The binder covered a mostly helical patch of cytochrome C from Gammaproteobacteria, where methionine, leucine and alanine side chains lay among lysines and acidic residues, and a short loop linked the helical stretches.

Target sequence: MMFFIGATWFAVSSALAPALTHAADQAEPLALRSIMQDMKRDMQTITGAIAEEDWKTIVELAPKVATHPEPPLGEKMRVMAYLGTDAAKFKGFDAQTHQAAQALETAAKQADGLGAIAAFAKVQSSCLACHQNFRSSFVSHFYEQK

The starting antibody Fv: VH: EVQLVESGGGLVQPGGSLRLSCAASEFTSSDLWSSWVRQAPGKGLEWVSVIGKNGKTYYADSVKGRFTISRDNSKNTLYLQMNSLRAEDTGVYYCARYNDEYPYYWGQGTLVTVSS VL: DIQMTQSPSSLSASVGDRVTITCQASQDIKGVINWYQQKPGKAPKLLIFDAKYLHTGVPSRFSASGSGTDFTFTISSLQPEDIATYYCHQLAEPPYTFGQGTRLEIK

A model of the two together, with the target as the first chain:
Amino acid sequence: MMFFIGATWFAVSSALAPALTHAADQAEPLALRSIMQDMKRDMQTITGAIAEEDWKTIVELAPKVATHPEPPLGEKMRVMAYLGTDAAKFKGFDAQTHQAAQALETAAKQADGLGAIAAFAKVQSSCLACHQNFRSSFVSHFYEQK
Amino acid sequence: EVQLVESGGGLVQPGGSLRLSCAASEFTSSDLWSSWVRQAPGKGLEWVSVIGKNGKTYYADSVKGRFTISRDNSKNTLYLQMNSLRAEDTGVYYCARYNDEYPYYWGQGTLVTVSS
Amino acid sequence: DIQMTQSPSSLSASVGDRVTITCQASQDIKGVINWYQQKPGKAPKLLIFDAKYLHTGVPSRFSASGSGTDFTFTISSLQPEDIATYYCHQLAEPPYTFGQGTRLEIK
């Protein structure tokens, strides 16, 4: 069965047409949402892996939590413009998550279960702190009607 | 296509006051982050003030207590109230503004001259 | 306050040369740094945001990198239209300071 690729050429229009396609602009979620959903899935898997002493799985997933993909350039610019004077604070939470996920990987390589629990708690607390500071206003700005 | 236009500059005596405005040329979303930057003749850029998306304001030490940044979203306009002006406040004042549609635009600048 | 030390203060180079400008922050700025070009008599223009991302429409000969306190801006092959003064600008903490500027001229 051949792939049907309907109308793949819309993407260029959105950059040039604020007056033309309000509905199309409202329909597209940020790539950042998908990136965060993937991190959530990985964190859920790590929880089970710690309990099962599945260190191989933690070693595979911790780097993905530590270093998530960057959103597309246009979205990166919009997010940085939104963060504005809070950009360094946001990046500070991201760095804390990165460091904690690296510690988790190290503990898993050493089969250090208590070390892995402590490091994973720091991953969770860093994510929570970032969301407490930014999630509500971010969701309101990017996903609710203005 | 969106253009920022500063106005309100001019010649003023030391101790005087001026109010600068920065207006967008067409309707846009509300600003997220808006700032004033100045440049003395023949010198580099100096950050003056910023107002953030939640209304938080920040000022350079050299202007704190004398200058007030504000905005009026209904007019899509950024303001800088400058009081107790000094000779060292002389320069071209630029606004720079952000929103979702038009991230980070500079205006063309308005000249402020403070001299006797 | 975060001080931004920009080097060199002026630079003369030939068309086609690789040009490098540096900024050093007095403390970690988390990569929250922009680079601007200002041509004589004109407003500044954003070239690079967030340490390394080219703004839309900026030629690929411009690039930047760095982290922590040390940042580098590069023109890979200097063109005559690149005559300008270049500034770095930290946006990590108020006061949001600029570097002193680098005046770039063609030999």
């Amino acid at each position: 069965m051949m792939f049907f690729i309907g109308a793949t050429w819309f993407a260029v229009s959105s950059a040039l047409a604020p007056a033309l396609t309000h509905a199309a602009d409202q329909a597209e979620p940020l790539a950042l949402r998908s990136i965060m959903q993937d991190m959530k899935r990985d964190m859920q898997t790590i929880t089970g892996a710690i309990a099962e002493e599945d260190w191989k799985t933690i070693v595979e997933l911790a780097p993905k939590v530590a270093t998530h993909p960057e959103p597309p350039l246009g979205e990166k610019m919009r997010v940085m413009a939104y963060l504005g004077t809070d950009a360094a604070k946001f990046k500070g939470f991201d760095a804390q998550t990165h460091q904690a996920a690296q510690a988790l990987e190290t503990a898993a390589k050493q089969a250090d279960g208590l070390g892995a629990i402590a490091a994973f708690a720091k991953v969770q607390s860093s994510c929570l702190a970032c969301h407490q500071n930014f999630r509500s206003s971010f969701v309101s700005h990017f996903y609710e009607q203005k | 296509e969106v253009q920022l236009v500063e106005s309100g500059g001019g010649l003023v005596q030391p101790g005087g006051s001026l109010r600068l405005s920065c207006a967008a040329s067409e309707f846009t979303s509300s600003d997220l982050w808006s700032s004033w930057v100045r440049q003395a003749p023949g010198k580099g850029l100096e950050w003056v003030s910023v107002i953030g998306k939640n209304g938080k304001t920040y000022y350079a030490d050299s202007v704190k207590g004398r200058f007030t940044i504000s905005r009026d979203n209904s007019k899509n306009t950024l303001y800088l109230q400058m009081n107790s002006l000094r000779a060292e406040d002389t320069g071209v004042y630029y606004c720079a503004r952000y929103n979702d549609e038009y991230p980070y635009y500079w205006g063309q600048g308005t000249l402020v001259t403070v001299s006797s | 306050d975060i001080q931004m030390t920009q080097s060199p203060s002026s630079l003369s180079a030939s068309v086609g040369d690789r040009v490098t400008i540096t900024c050093q922050a007095s403390q970690d700025i988390k990569g929250v740094i922009n680079w601007y070009q200002q041509k004589p008599g004109k407003a500044p223009k954003l070239l690079i945001f967030d340490a390394k991302y080219l703004h839309t429409g900026v030629p690929s000969r411009f690039s930047a990198s760095g982290s922590g306190t040390d940042f580098t801006f590069t023109i890979s092959s200097l063109q005559p239209e690149d005559i300008a003064t270049y500034y770095c600008h930290q946006l990590a903490e108020p006061p949001y300071t600029f570097g002193q500027g680098t005046r770039l001229e063609i030999k």

All structures and outcomes here were computed, and none was measured. Numbering runs sequentially along each chain, and residues without a heavy-chain or light-chain label belong to the target.

In the starting model, the heavy chain lay over A81, Y82 and D86 and reached H141, while the light chain covered L73, K76, M77 and the stretch from A87 to G92. This design was the first lead, and each variant was built on the current lead.

With heavy-chain K53R, the binder was predicted to bind about equally well. The CDR-H2 arginine kept lysine's packing against Y82 and its salt bridge to D86, but lost the hydrogen bond to the Y82 backbone. Preserving the positive charge may have been enough. The lead kept lysine.

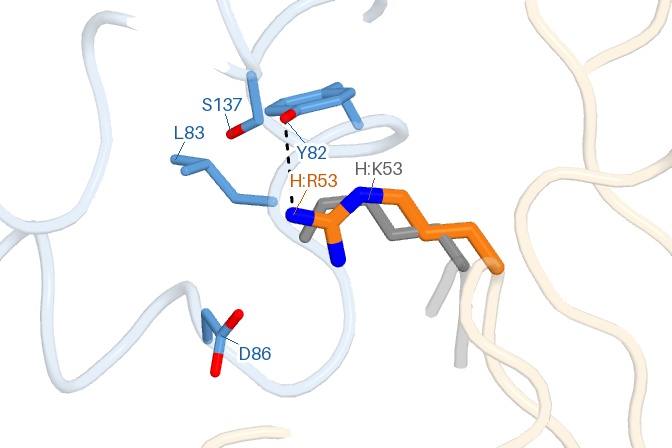
Heavy-chain K53R beside Y82, L83 and D86, with the old side chain gray, the new one orange and target residues blue. Here and below, any dashes link polar atoms that lie close in one sampled model; some don't hold up in repeat predictions, and the text doesn't count them.

For the variant with heavy-chain Y58S and light-chain Y96R, predicted affinity decreased sharply. Light-chain Y96 had rested on T85, whereas heavy-chain Y58 had made no consistent contact. The variant could not be placed reliably on the target, so neither mutation could be singled out.

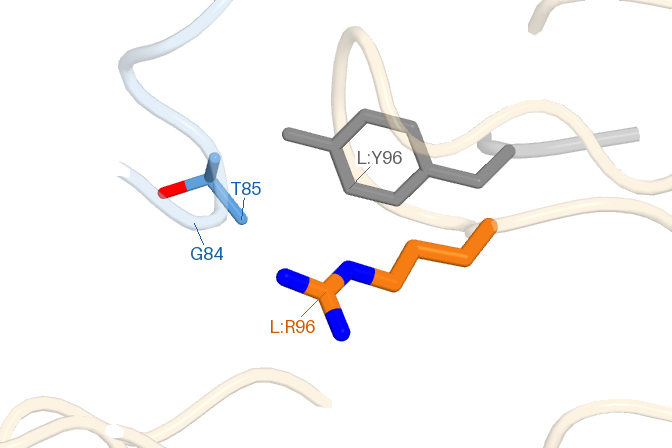
Light-chain Y96R near G84 and T85.

Light-chain H55L made the binder's modelled binding worse. The CDR-L2 histidine had packed against M77, which leucine only grazed, and heavy-chain D100 stopped packing on H141. A flat ring may suit this methionine better than a branched side chain does.

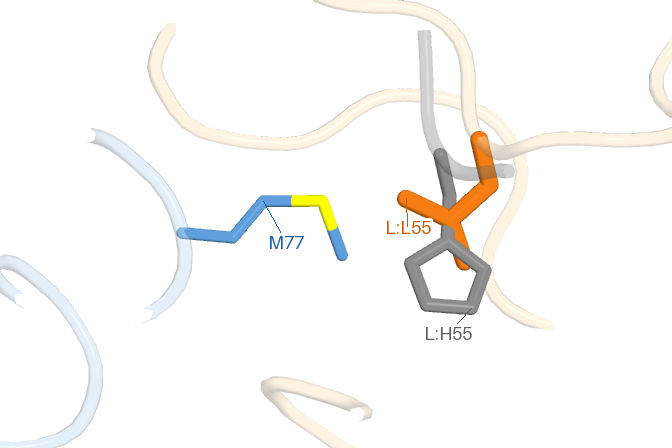
Light-chain H55L next to M77.

Heavy-chain L32P with light-chain K30R, G31N and V32N gave a far worse predicted binder than the current lead. Heavy-chain L32 had covered A81 and Y82, and the light-chain residues had lain along A87, A88, K91 and G92. No dependable pose emerged. Proline restricts the backbone and asparagine is a polar partner for alanines, but either explanation remained conjecture.

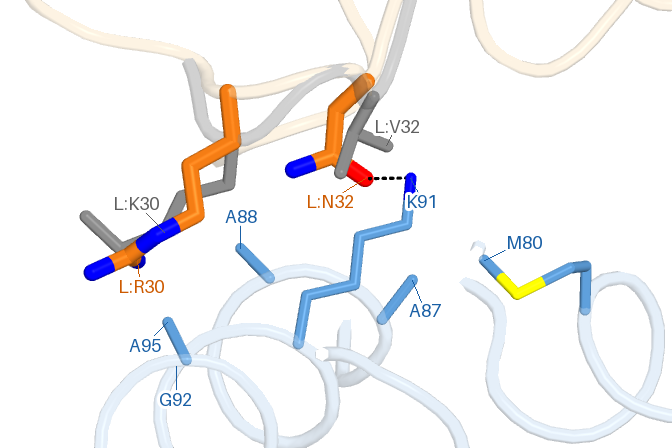
Light-chain K30R and V32N beside A87, A88, K91 and G92.

When heavy-chain L32F and G52D were made together, the binder was predicted to bind better. Phenylalanine kept leucine's contacts with A81 and Y82 and extended to H141. Aspartate formed a hydrogen bond to T85, where glycine had offered no steady contact. Heavy-chain D100 also traded its packing on H141 for a salt bridge to R78. Either mutation could have supplied the gain, and both passed into the new lead.

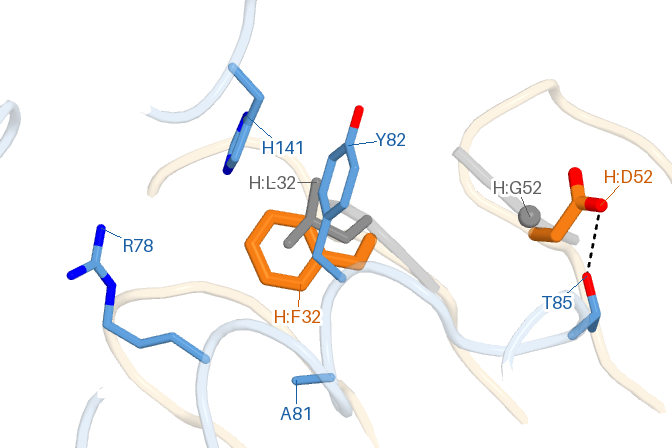
Heavy-chain L32F and G52D among A81, Y82, T85 and H141.

The computed affinity of the variant carrying heavy-chain D100E and Y104D and light-chain D50S and L54E fell steeply. In the lead, heavy-chain D100 had engaged R78 and H141, and heavy-chain Y104 had covered M77 and A81. Light-chain D50 had paired with K76 and K91, while light-chain L54 had skimmed L73. Removing salt bridges and putting acids near nonpolar residues were plausible costs, though there was no trustworthy pose to check.

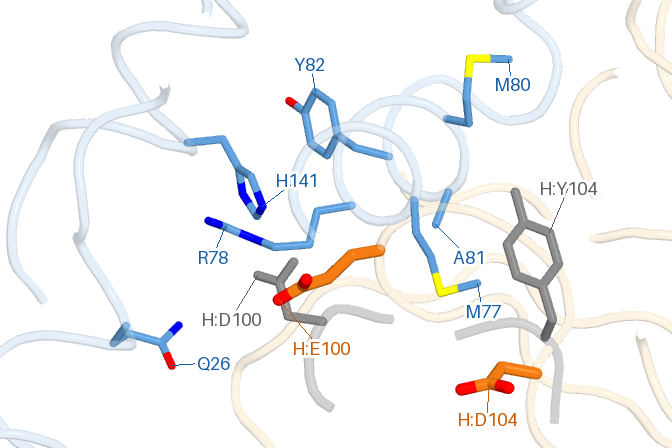
Heavy-chain D100E and Y104D, laid onto the earlier design's pose, near M77, R78, A81 and H141.

Heavy-chain K53R and Y102F with light-chain K30L and H55Y improved predicted binding. The arginine kept lysine's contacts and added a hydrogen bond to the L83 backbone, while heavy-chain position 102 still had no steady partner. Light-chain L30 packed against A88 and K91, where lysine had met A88 and G92, and light-chain Y55 kept a ring on M77. Some contacts vanished, including the salt bridge from heavy-chain D100 to R78. Removing a positive charge beside K91 may have helped, but no mutation could take sole credit. All four were carried forward.

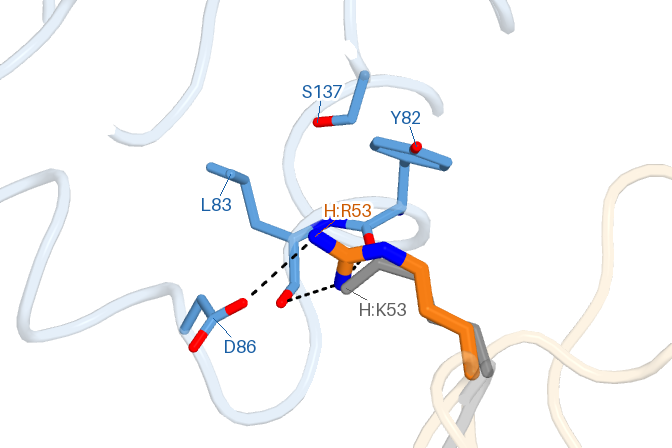
Heavy-chain K53R with Y82, L83, D86 and S137.

The heavy-chain D52N and Y58Q variant was predicted to be about as good a binder as the current lead. Aspartate had hydrogen-bonded to T85 and tyrosine had packed against it, but their replacements hardly reached it. New heavy-chain hydrogen bonds to A81 and Y82 may have compensated. The lead was unchanged.

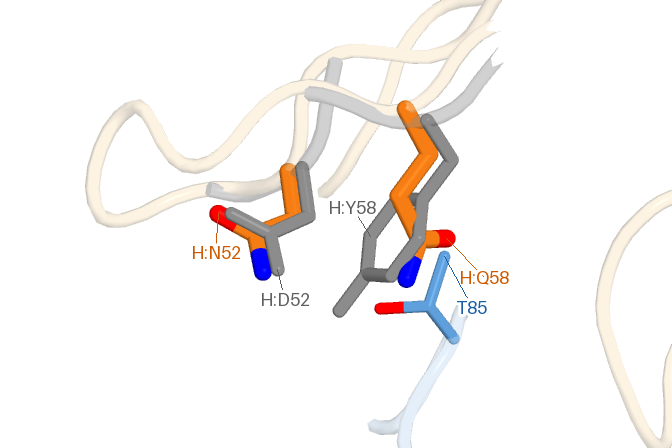
Heavy-chain D52N and Y58Q around T85.

With light-chain D50N, the binder was expected to bind far worse. The CDR-L2 aspartate had sat against M80 and formed salt bridges to K76 and K91, and without it no convincing pose was found. Asparagine is nearly the same size but uncharged, so this single mutation strongly suggested that the charge mattered.

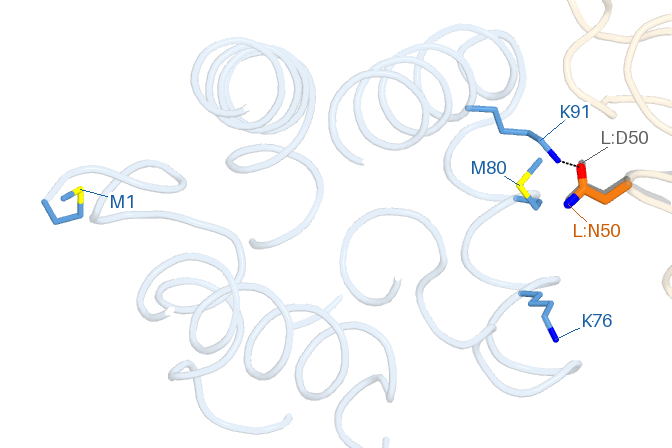
Light-chain D50N among K76, M80 and K91.

Modelled affinity dropped greatly for the variant combining heavy-chain F32L with light-chain L30E, F49V and Y96E. The first two mutations preserved their contacts. Light-chain F49, a framework residue, had spanned L73, K76 and M77, whereas valine reached only M77, and light-chain E96 lost most of tyrosine's contact with T85. Lost aromatic packing was a likely contributor, though it was not isolated.

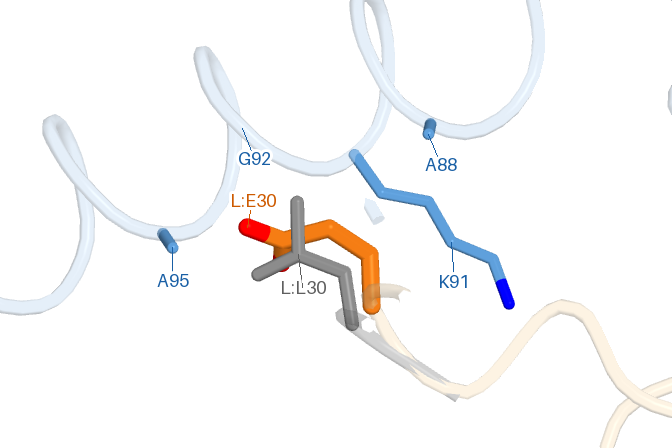
Light-chain L30E near A88, K91 and G92.

Light-chain Y53E made little difference to predicted binding. Glutamate still packed on L73 and K76 and gained a salt bridge to K76, but it replaced tyrosine's hydrogen bond to E70 with a close approach of like charges. Light-chain L30 and G31 also lost contacts with K91. Gains and losses apparently cancelled, and the lead kept tyrosine.

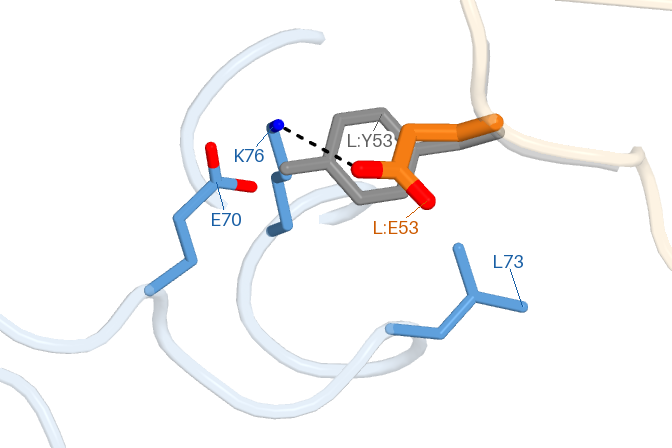
Light-chain Y53E beside E70, L73 and K76.

Heavy-chain R53L and P103V with light-chain D50Y and T56V produced a much poorer predicted binder than the current lead. Heavy-chain P103 and light-chain T56 had only brushed M77, but the other mutations removed the charged partners of D86, K76 and K91. No reliable pose was obtained. Given the earlier asparagine result, losing light-chain D50 alone might have sufficed.

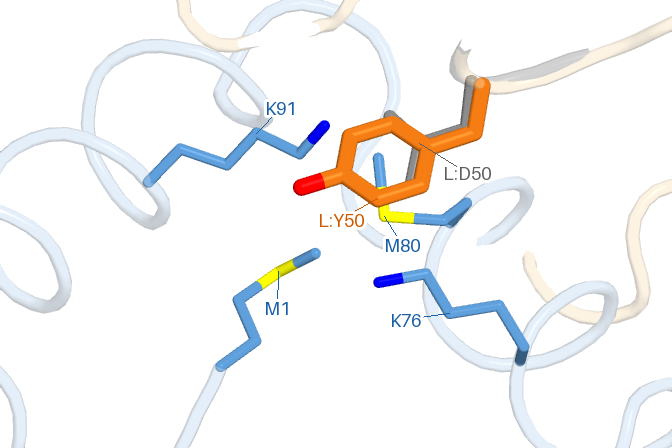
Light-chain D50Y, laid onto the earlier design's pose, with K76, M80 and K91.

Once heavy-chain R53K and Y58R and light-chain F49Y and L54G were introduced, the binder was predicted to bind worse. Lysine retained the D86 salt bridge but lost arginine's hydrogen bonds to the Y82 and L83 backbone. Heavy-chain positions 58 and 52 both let go of T85. Light-chain Y49 gained hydrogen bonds to the L73 and M77 backbone but stopped packing on L73, and light-chain G54 lost leucine's faint contact there. The losses were too scattered to assign to one mutation.

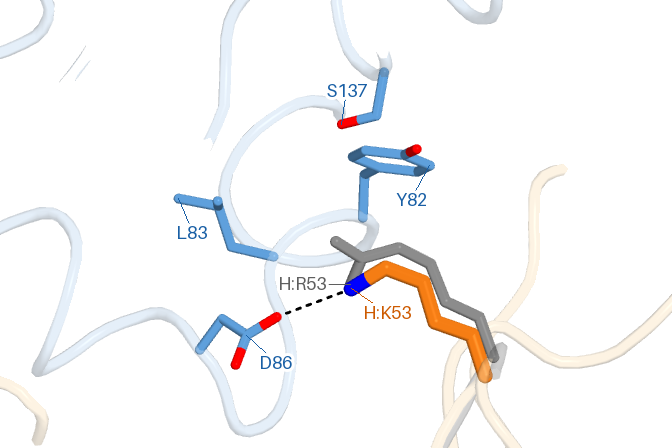
Heavy-chain R53K near Y82, L83 and D86.

The predicted affinity of the heavy-chain P103F and light-chain A92V variant decreased. Both original residues had scarcely touched the target, whereas phenylalanine packed on M77 and R78 and valine on A88. Meanwhile light-chain V32 lost A88, and the light-chain G31 backbone lost its hydrogen bond to K91. The added bulk may have displaced useful neighbours.

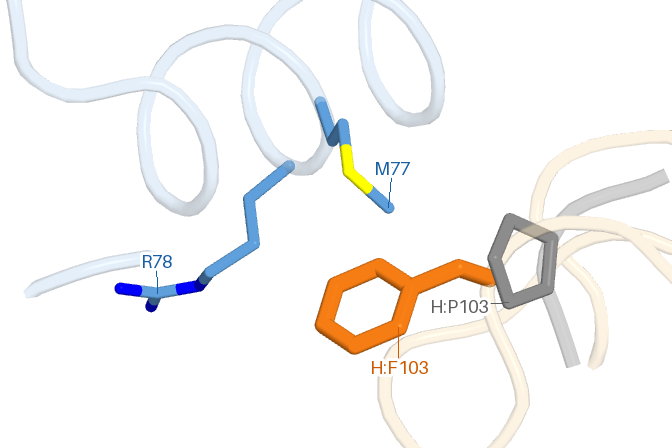
Heavy-chain P103F beside M77 and R78.

Heavy-chain F32L with light-chain Y55F left computed binding about the same. Leucine gave up H141 but held A81 and Y82, and phenylalanine lay on M77 as tyrosine had. Neither the heavy-chain ring nor the light-chain hydroxyl seemed essential, although new heavy-chain hydrogen bonds to A81 and Y82 could have masked a cost. Neither mutation was kept.

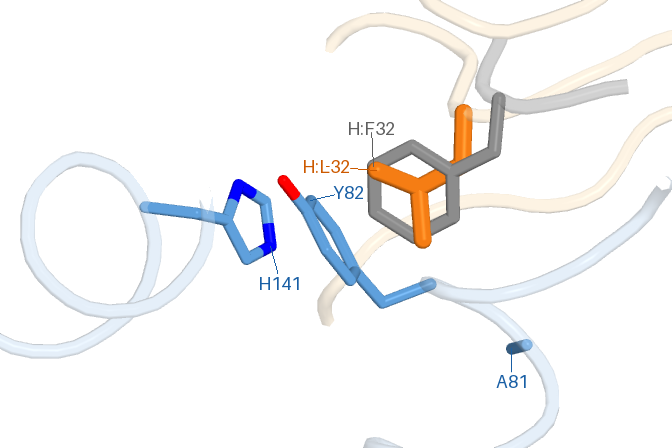
Heavy-chain F32L with A81, Y82 and H141.

The light-chain V32L variant was a better predicted binder than the current lead. Leucine touched A87, A88 and K91 just as valine had, and the light-chain G31 backbone lost its hydrogen bond to K91, so the contacts alone did not explain the gain. The longer side chain may have fitted this alanine-rich surface more closely. The mutation was kept.

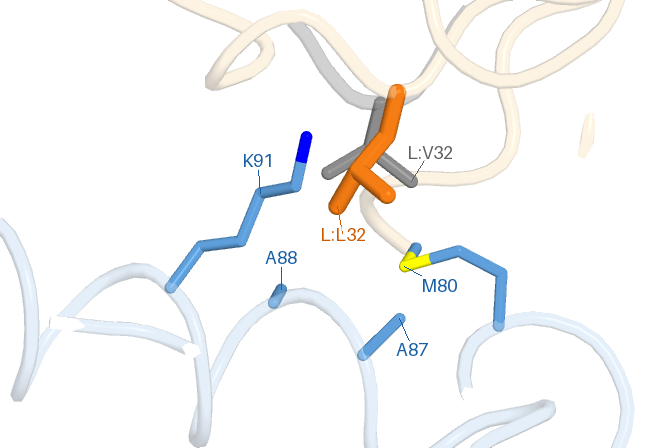
Light-chain V32L among M80, A87, A88 and K91.

That variant was the best overall, carrying heavy-chain L32F, G52D, K53R and Y102F and light-chain K30L, V32L and H55Y. It was predicted to bind far better than the start, with moderate confidence in its modelled interface.

Final sequence: VH: EVQLVESGGGLVQPGGSLRLSCAASEFTSSDFWSSWVRQAPGKGLEWVSVIDRNGKTYYADSVKGRFTISRDNSKNTLYLQMNSLRAEDTGVYYCARYNDEFPYYWGQGTLVTVSS VL: DIQMTQSPSSLSASVGDRVTITCQASQDILGLINWYQQKPGKAPKLLIFDAKYLYTGVPSRFSASGSGTDFTFTISSLQPEDIATYYCHQLAEPPYTFGQGTRLEIK

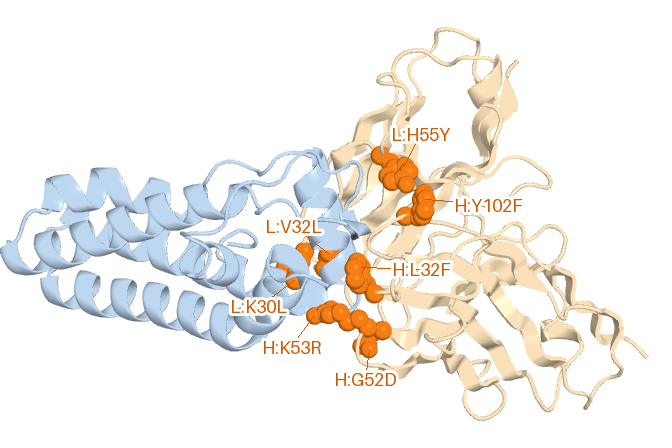
The final complex, with the target pale blue, the binder pale orange and side chains that differ from the start as orange spheres.

Against this target, the predictions most clearly favored a negative charge at light-chain position 50, where aspartate met K76 and K91. Around it they favored nonpolar packing: leucine at light-chain 32 against A87 and A88, and a ring at light-chain 55 against M77. Leucine at light-chain 30, phenylalanine at light-chain 49 and tyrosine at light-chain 96 had support only from combined mutations. Light-chain 53 accepted tyrosine or glutamate.

On the heavy chain, the favored designs placed phenylalanine or leucine at position 32 over A81 and Y82, and a positive side chain at 53 beside D86. Heavy-chain 52 and 58 contacted T85 but tolerated amide side chains. The predictions argued above all against neutralizing light-chain D50, and more tentatively against stripping rings from the light-chain contacts or enlarging heavy-chain 103 and light-chain 92 together.